Editing a nanobody against a PemK/MazF family toxin

The starting design is a nanobody (VHH) set against a bacterial PemK/MazF family toxin from a type II toxin-antitoxin system. All structures and binding effects described here come from computation rather than measurement.

Target sequence: MTNFNFGDVVLLPFPFTNQTNTKQRPAVIISSQIYNITRPDVVVMAITSKQKQDADPLTLKLKNWEIAGLLKQSCIKPVMATIEKNIIVKKLGHLPPEDLQPLEHLIQKVLGNAN

Starting nanobody: EVQLQASGGGLVQAGGSLRLSCAASGRTGSNRFMAWFRQAPGKEREFVTAISWSGGGASYTDSVKGRFTISRDNAKNTVYLEMNSLKPEDTAVYYCATFFWYGIGSGSFFTAKIYWGQGTQVTVSS

Computed backbone of the complex, before any changes:
């Protein structure tokens, strides 16, 4: 079984946010190491190349998308899914620290009691 | 739940063709996607192709593009995989799967429920 870590960028066989097509879509692993090691599934957040208003507080524009294995400028959206590891097409890369810290903050904004 | 019946596997010489089918029964009204995965001996299961029930088209892993075609018959809740120009590297157990997406709350949280069929063996001899 391939190991997945928080901040890994993976390719999924179809989008979970636009269920009218089967275009393969990137996502970022947000589940913790203990989750990823002990379970058959991972938790991901959606990545899109469609550009929206930069002022959206629940969207994270990636600074180093190319290093992470993405082909275009991309954002992380506040849409989450639990998915089986077996359906992941491949690992594209890993977010560098400059994008990981904002991602951790985004997760707190979407979940829990942070502002 | 959903039950998936895959069939059509067999032994074929390199360059040959096979057609797999996967029929879904049970609670099929919420199907969004049907997909084929395969697992070669000693390897992890890998994605091959997927098709949308709602007309959103099909996708393929790179190694099968131009050789494999997925299609669907919505009336029969069945998908087909036409495999042409088969290579020894295509030898694997082929599994069909269906995916249901469940939203929680305002639609920002999803769970994919995945149902797997029993595999069908495809063997491509040189």
């Amino acid at each position: 079984m391939t190991n997945f870590n928080f901040g890994d960028v993976v390719l999924l066989p179809f989008p979970f946010t636009n269920q009218t097509n089967t275009k393969q879509r990137p996502a970022v692993i947000i589940s913790s190491q203990i989750y990823n090691i002990t379970r058959p599934d991972v938790v991901v957040m959606a990545i899109t190349s469609k550009q929206k208003q930069d002022a959206d507080p629940l969207t994270l524009k990636l600074k180093n998308w190319e290093i992470a294995g993405l082909l275009k400028q991309s954002c992380i959206k506040p849409v989450m899914a639990t998915i089986e590891k077996n359906i992941i097409v491949k690992k594209l890369g890993h977010l560098p620290p400059e994008d990981l810290q904002p991602l951790e903050h985004l997760i707190q904004k979407v979940l829990g009691n942070a502002n | 739940e959903v039950q998936l019946q895959a069939s059509g596997g067999g032994l074929v010489q390199a360059g040959g063709s096979l057609r797999l089918s996967c029929a879904a029964s049970g609670r099929t009204g919420s199907n969004r996607f049907m997909a084929w995965f395969r697992q070669a001996p000693g390897k992890e299961r890998e994605f091959v192709t997927a098709i949308s029930w709602s007309g959103g088209g099909a996708s393929y892993t790179d190694s099968v593009k131009g050789r494999f075609t997925i299609s669907r018959d919505n009336a029969k809740n069945t998908v087909y995989l036409e495999m042409n120009s088969l290579k020894p590297e295509d030898t694997a157990v082929y599994y069909c799967a269906t995916f249901f997406w469940y939203g929680i709350g305002s639609g920002s949280f999803f769970t994919a429920k995945i149902y797997w069929g029993q595999g069908t063996q495809v063997t491509v001899s040189s």

Residues are numbered sequentially along each chain, not by an antibody scheme. The nanobody's CDR3 loop lies along the target strand from Val79 to Glu84, making backbone hydrogen bonds to Met80 and Thr82, while its aromatic side chains rest on target Phe14 and Phe16. CDR1 and CDR2 meet the target loop around Gln19 to Thr22, and the framework reaches target Met1, Thr2, Pro13, Glu84, Ile87 and Val89. Each step edits the nanobody and is compared with the reference, the best design so far.

1. What happens when CDR3 takes four edits: phenylalanine 99 to tryptophan, tryptophan 101 to phenylalanine, glycine 103 to arginine and alanine 112 to valine? The variant outperforms the start in silico and becomes the reference. The larger Trp99 keeps target Phe14 and Ile87 and adds Pro13. Phe101 stays on target Phe14, Phe16 and Gln19 but gives up Ile83. Val112 packs against target Phe14 and Ile83, where alanine offered only a backbone hydrogen bond to Thr82, and Arg103 finds no steady partner. The hydrophobic patch is probably better filled, though no single edit can take the credit.

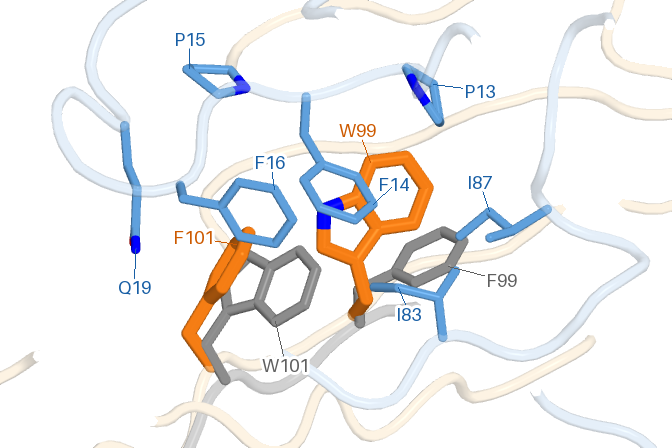
Tryptophan 101 to phenylalanine and phenylalanine 99 to tryptophan near target Pro13, Phe14, Phe16 and Ile87, with old side chains gray, new ones orange and target residues blue. These views use one predicted model apiece and draw its polar contacts as dashes; only those that persist from model to model count as bonds in the text.

2. How does the design respond to alanine 50 to leucine in CDR2 and valine 112 to leucine in CDR3? It underperforms in silico, so the reference stands. Leu50 reaches target Pro13 and Thr22, where alanine only grazed Thr22. However, Leu112 holds target Phe14 without Ile83, and the binder's Trp99 loses Pro13. The longer side chains may disturb packing that already fits.

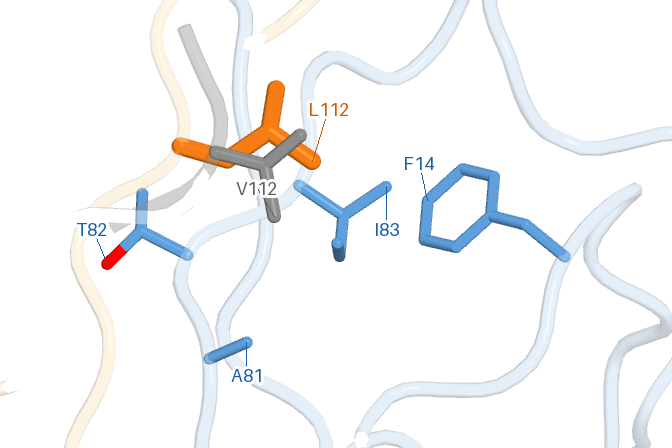
Valine 112 to leucine beside target Phe14 and Ile83.

3. What follows from serine 52 to asparagine and glycine 56 to phenylalanine in CDR2, with phenylalanine 101 to isoleucine and phenylalanine 110 to threonine in CDR3? The variant underperforms badly in silico and is dropped. It has no reliable placement on the target, so its new contacts are unknown. In the reference, Ser52 and Gly56 sit by target Asn21, Phe101 covers target Phe14 and Phe16, and Phe110 lies on target Val79 and Ala81. Removing both rings from nonpolar surfaces is a plausible cause, but so is crowding in CDR2.

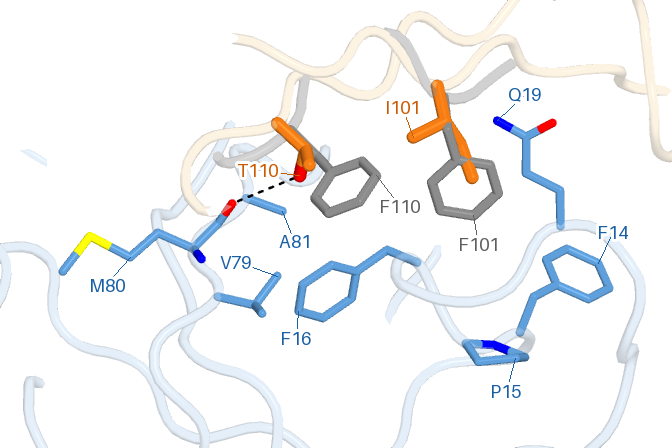
Phenylalanine 110 to threonine and phenylalanine 101 to isoleucine near target Phe14, Phe16, Val79 and Ala81.

4. What about arginine 32 to glutamate in CDR1, together with valine 112 to alanine? In silico this pair underperforms by a wide margin, and the reference stays. No dependable pose emerges. Arg32 hydrogen-bonds to target Gln19, and glutamate is shorter and oppositely charged. Alanine lacks the methyl groups with which valine reaches target Phe14 and Ile83. Either loss could matter.

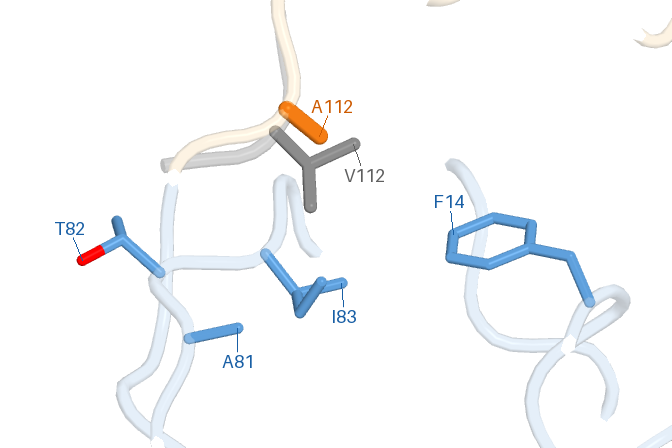
Valine 112 to alanine next to target Phe14 and Ile83.

5. How do phenylalanine 101 to tryptophan and phenylalanine 110 to leucine fare in CDR3? Together they underperform in silico and are not kept. Trp101 retains target Phe14 and Gln19 but loses Phe16. Leu110 picks up that residue and keeps target Val79 and Ala81, yet its backbone hydrogen bond to Thr82 disappears. The binder's Val112 also leaves target Phe14, which suggests that CDR3 sits less snugly along the strand.

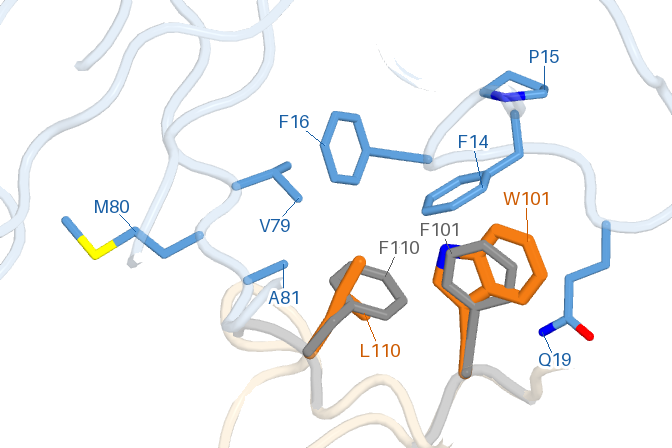
Phenylalanine 110 to leucine and phenylalanine 101 to tryptophan near target Phe14, Phe16, Val79 and Ala81.

6. What is the effect of serine 52 to glycine with valine 112 to tyrosine? The design underperforms heavily in silico, leaving the reference unchanged. Its position on the target is too uncertain to read contacts from. Glycine removes the side chain that meets target Asn21, and tyrosine may be too bulky for valine's place between target Phe14 and Ile83.

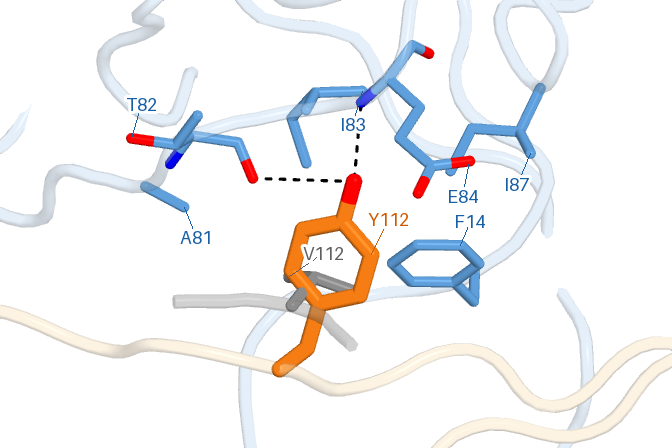
Valine 112 to tyrosine among target Phe14, Ile83 and Ile87.

7. Where do isoleucine 51 to methionine, valine 112 to aspartate and isoleucine 114 to valine lead? This variant underperforms severely in silico and is set aside, with no trustworthy pose. In the reference, Ile51 in CDR2 only brushes target Thr22, while Ile114 in CDR3 packs against target Glu84 and Ile87. Shortening the latter may weaken that packing, and aspartate at 112 would put a charge against the nonpolar target Phe14 and Ile83, which is probably costly.

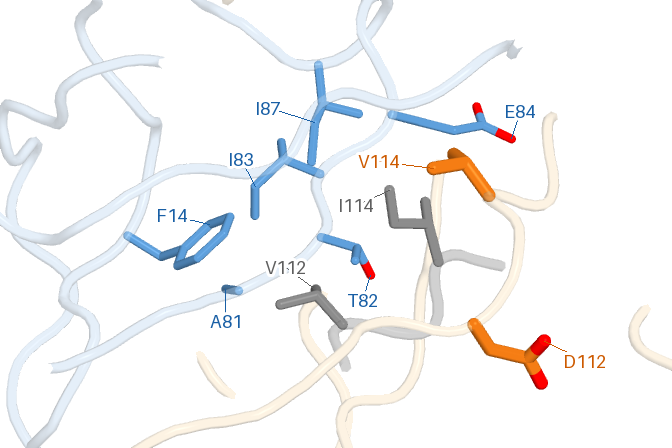
Isoleucine 114 to valine and valine 112 to aspartate near target Phe14, Ile83, Glu84 and Ile87.

8. What comes of phenylalanine 33 to valine in CDR1 and serine 108 to threonine in CDR3? The pair outperforms the reference in silico and is carried forward. Phe33 spreads over target Phe14, Pro15, Gln19, Asn21 and Thr22, whereas Val33 touches just Thr20 and Thr22. The binder's Ala50 and Ser59 now pack on target Thr22 too, so the smaller residue may let that loop settle closer. Thr108 keeps the backbone hydrogen bond to target Met80 but drops serine's bond to Pro78.

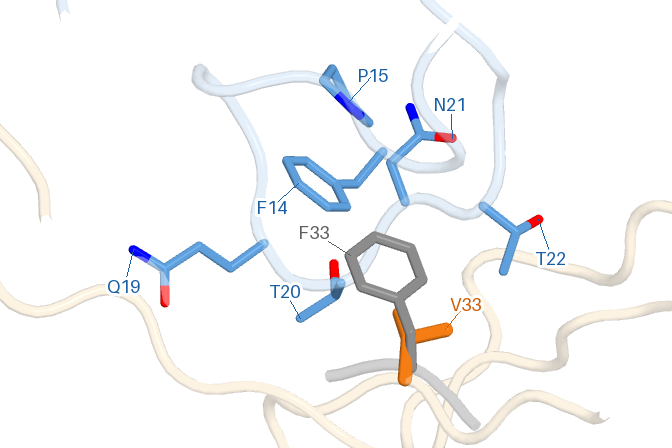
Phenylalanine 33 to valine beside target Phe14, Pro15 and Gln19 to Thr22.

9. Do tryptophan 53 to glycine in CDR2 and isoleucine 104 to arginine in CDR3 change anything? The variant outperforms in silico and takes over as the reference. Neither old residue has a steady target contact, nor does Arg104, and Gly53 merely skims target Thr20. The differences lie nearby: the Phe101 backbone now hydrogen-bonds to target Gln19, and Arg103 to the backbone of target Phe16, although Ser52 loses a bond to target Thr20. Any benefit seems indirect, perhaps through a shift in the loops.

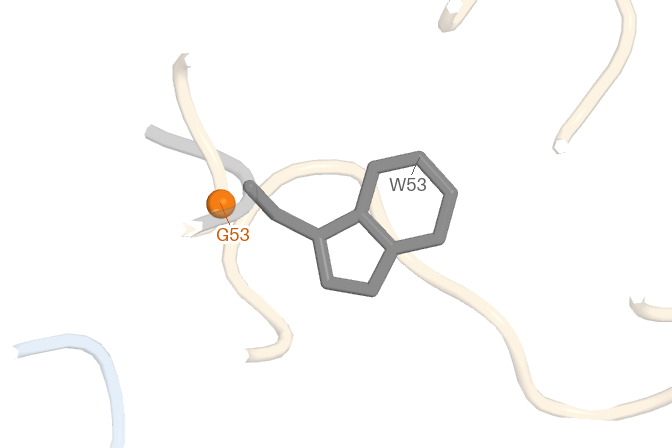
Tryptophan 53 to glycine, with no target residue close enough to be drawn.

10. What if tryptophan 99 to phenylalanine, phenylalanine 101 to tryptophan and arginine 103 to glycine restore three starting residues? The result underperforms sharply in silico, and the reference holds. Phe99 no longer reaches target Pro13, and Gly103 loses arginine's hydrogen bond to target Phe16. Trp101 bonds to that backbone instead and keeps its packing, but gives up the bond to target Gln19. This supports Trp99, Phe101 and Arg103 as a group without separating their contributions.

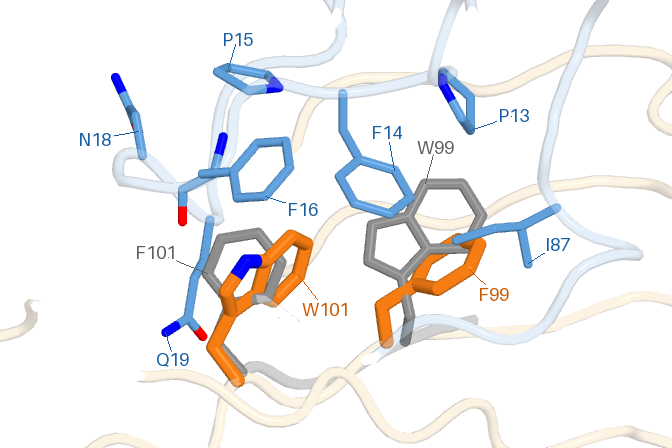
Phenylalanine 101 to tryptophan and tryptophan 99 to phenylalanine near target Pro13, Phe14, Phe16 and Gln19.

11. How does the design take methionine 34 to arginine in CDR1, with tyrosine 102 to aspartate and glycine 107 to threonine in CDR3? It outperforms in silico, and all three edits join the reference. Positions 34 and 102 make no steady target contact before or after, and Thr107 only just reaches target Val79. The binder's Gly53 gains a backbone hydrogen bond to target Thr20, but the contacts do not show how these edits help.

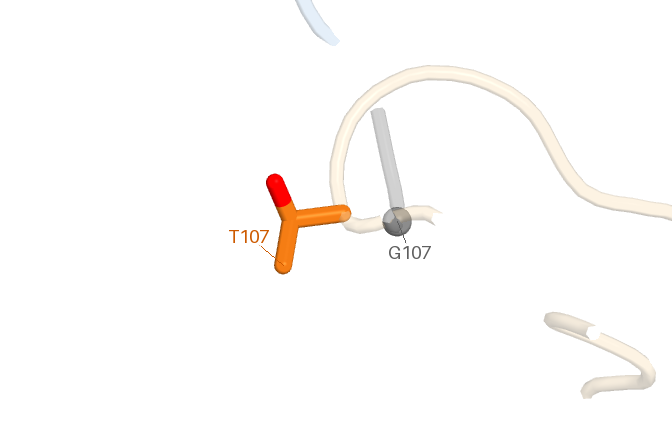
Glycine 107 to threonine, with no target residue near enough to appear.

12. What do valine 33 to lysine, threonine 108 to serine and phenylalanine 110 to isoleucine do? In silico they underperform greatly, so none is kept. Ile110 preserves phenylalanine's contacts, and Ser108 regains the hydrogen bond to target Pro78. Lys33, however, trades packing on target Thr20 and Thr22 for contacts with Gln19 and Asn21. The backbone bonds from Gly53 to target Thr20 and from Phe101 to target Gln19 vanish, suggesting that the long, charged side chain unsettles this loop.

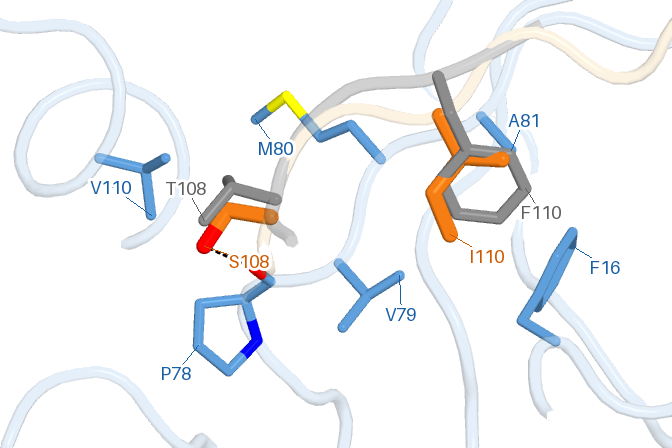
Phenylalanine 110 to isoleucine and threonine 108 to serine near target Phe16 and Pro78 to Ala81.

13. What results from arginine 103 to leucine and threonine 108 to valine in CDR3? The variant underperforms by a long way in silico and is discarded. Leucine's side chain cannot donate the hydrogen bond that arginine gives to the backbone of target Phe16. Val108 keeps the backbone bond to target Met80, while Gly53 loses its bond to target Thr20. The missing polar links may explain the drop.

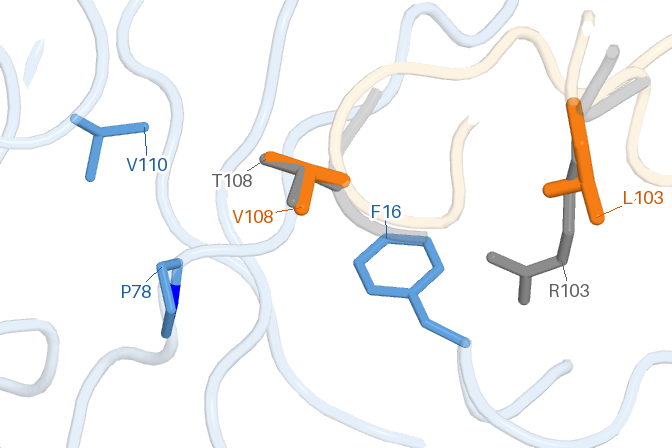
Threonine 108 to valine and arginine 103 to leucine near target Phe16, Pro78 and Val110.

14. How does CDR2 handle serine 52 to isoleucine and glycine 57 to aspartate? The design underperforms steeply in silico, and the reference remains. Ile52 packs along target Gln19 to Thr22, a loop that serine hardly touches, and Asp57 stays marginal, as glycine was. Meanwhile, the binder's Val33 loses target Thr20 and Thr22, and Ala50 loses Thr22. The added bulk appears to displace existing packing, so a residue can gain contacts while the design suffers.

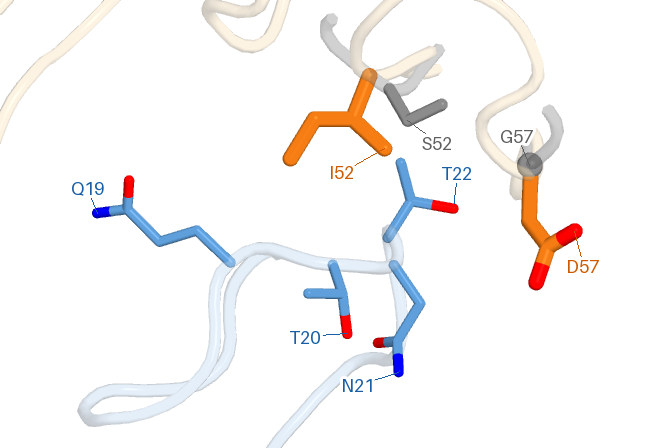
Serine 52 to isoleucine and glycine 57 to aspartate beside target Gln19 to Thr22.

15. What happens with isoleucine 51 to tyrosine, tryptophan 99 to valine, phenylalanine 110 to aspartate and valine 112 to leucine? The combination underperforms drastically in silico and is not adopted. No convincing pose is found. Ile51 has little contact to lose, but valine at 99 removes the ring covering target Pro13, Phe14 and Ile87. Aspartate at 110 brings charge to target Phe16, Val79 and Ala81, and leucine at 112 may again miss Ile83. The blame cannot be divided among them.

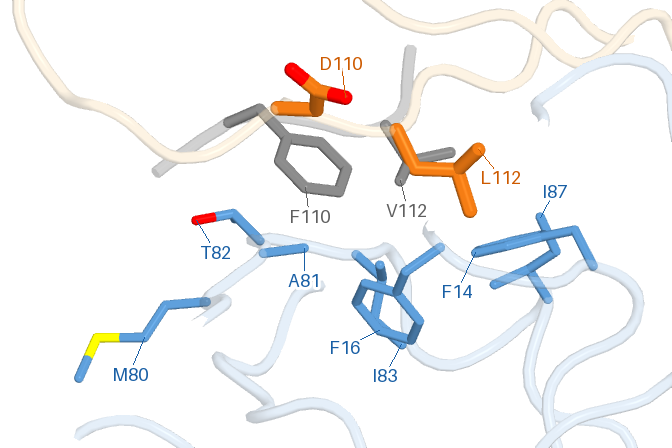
Phenylalanine 110 to aspartate and valine 112 to leucine near target Phe14, Phe16 and Ile83, with the variant laid onto the earlier design's pose.

The best design overall is the one from step 11, which also carries the edits of steps 1, 8 and 9. It far outperforms the start in silico, and its interface is predicted with confidence.

Final nanobody: EVQLQASGGGLVQAGGSLRLSCAASGRTGSNRVRAWFRQAPGKEREFVTAISGSGGGASYTDSVKGRFTISRDNAKNTVYLEMNSLKPEDTAVYYCATWFFDRRGSTTFFTVKIYWGQGTQVTVSS

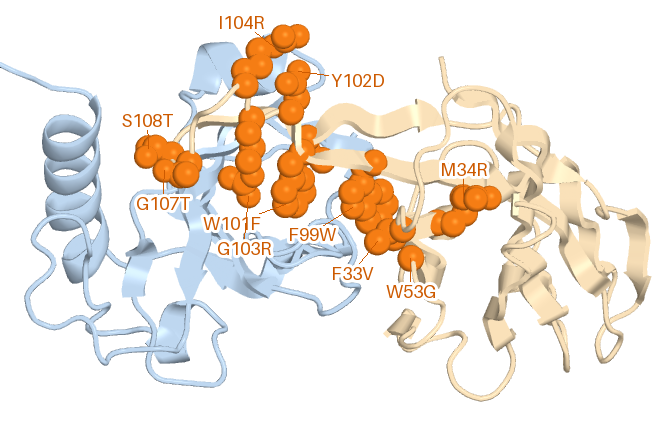
The whole final complex, with the target pale blue, the binder pale orange and side chains that differ from the start as orange spheres.

What does this target want from a binder? The predictions favor fitted hydrophobic side chains over target Pro13, Phe14, Phe16, Ile83 and Ile87: tryptophan at binder position 99, phenylalanine at 101 and 110, and compact valine at 112. Binder residues 108, 110 and 112 pair through their backbones with target Met80 and Thr82, and Arg103 donates a hydrogen bond to the target's Phe16 backbone. Near target Thr20 to Thr22, the predictions favor small residues such as Val33, Ala50, Ser52 and Gly53. The binder's Phe37, Glu44, Phe47, Phe109, Ile114 and Trp116 complete the interface as in the start. Since the edits came in groups, the cautions are inferences: avoid charge at 110 or 112, a change of size at 112, loss of the rings at 99, 101 or 110, and bulk that crowds the target's Thr20 to Thr22 loop.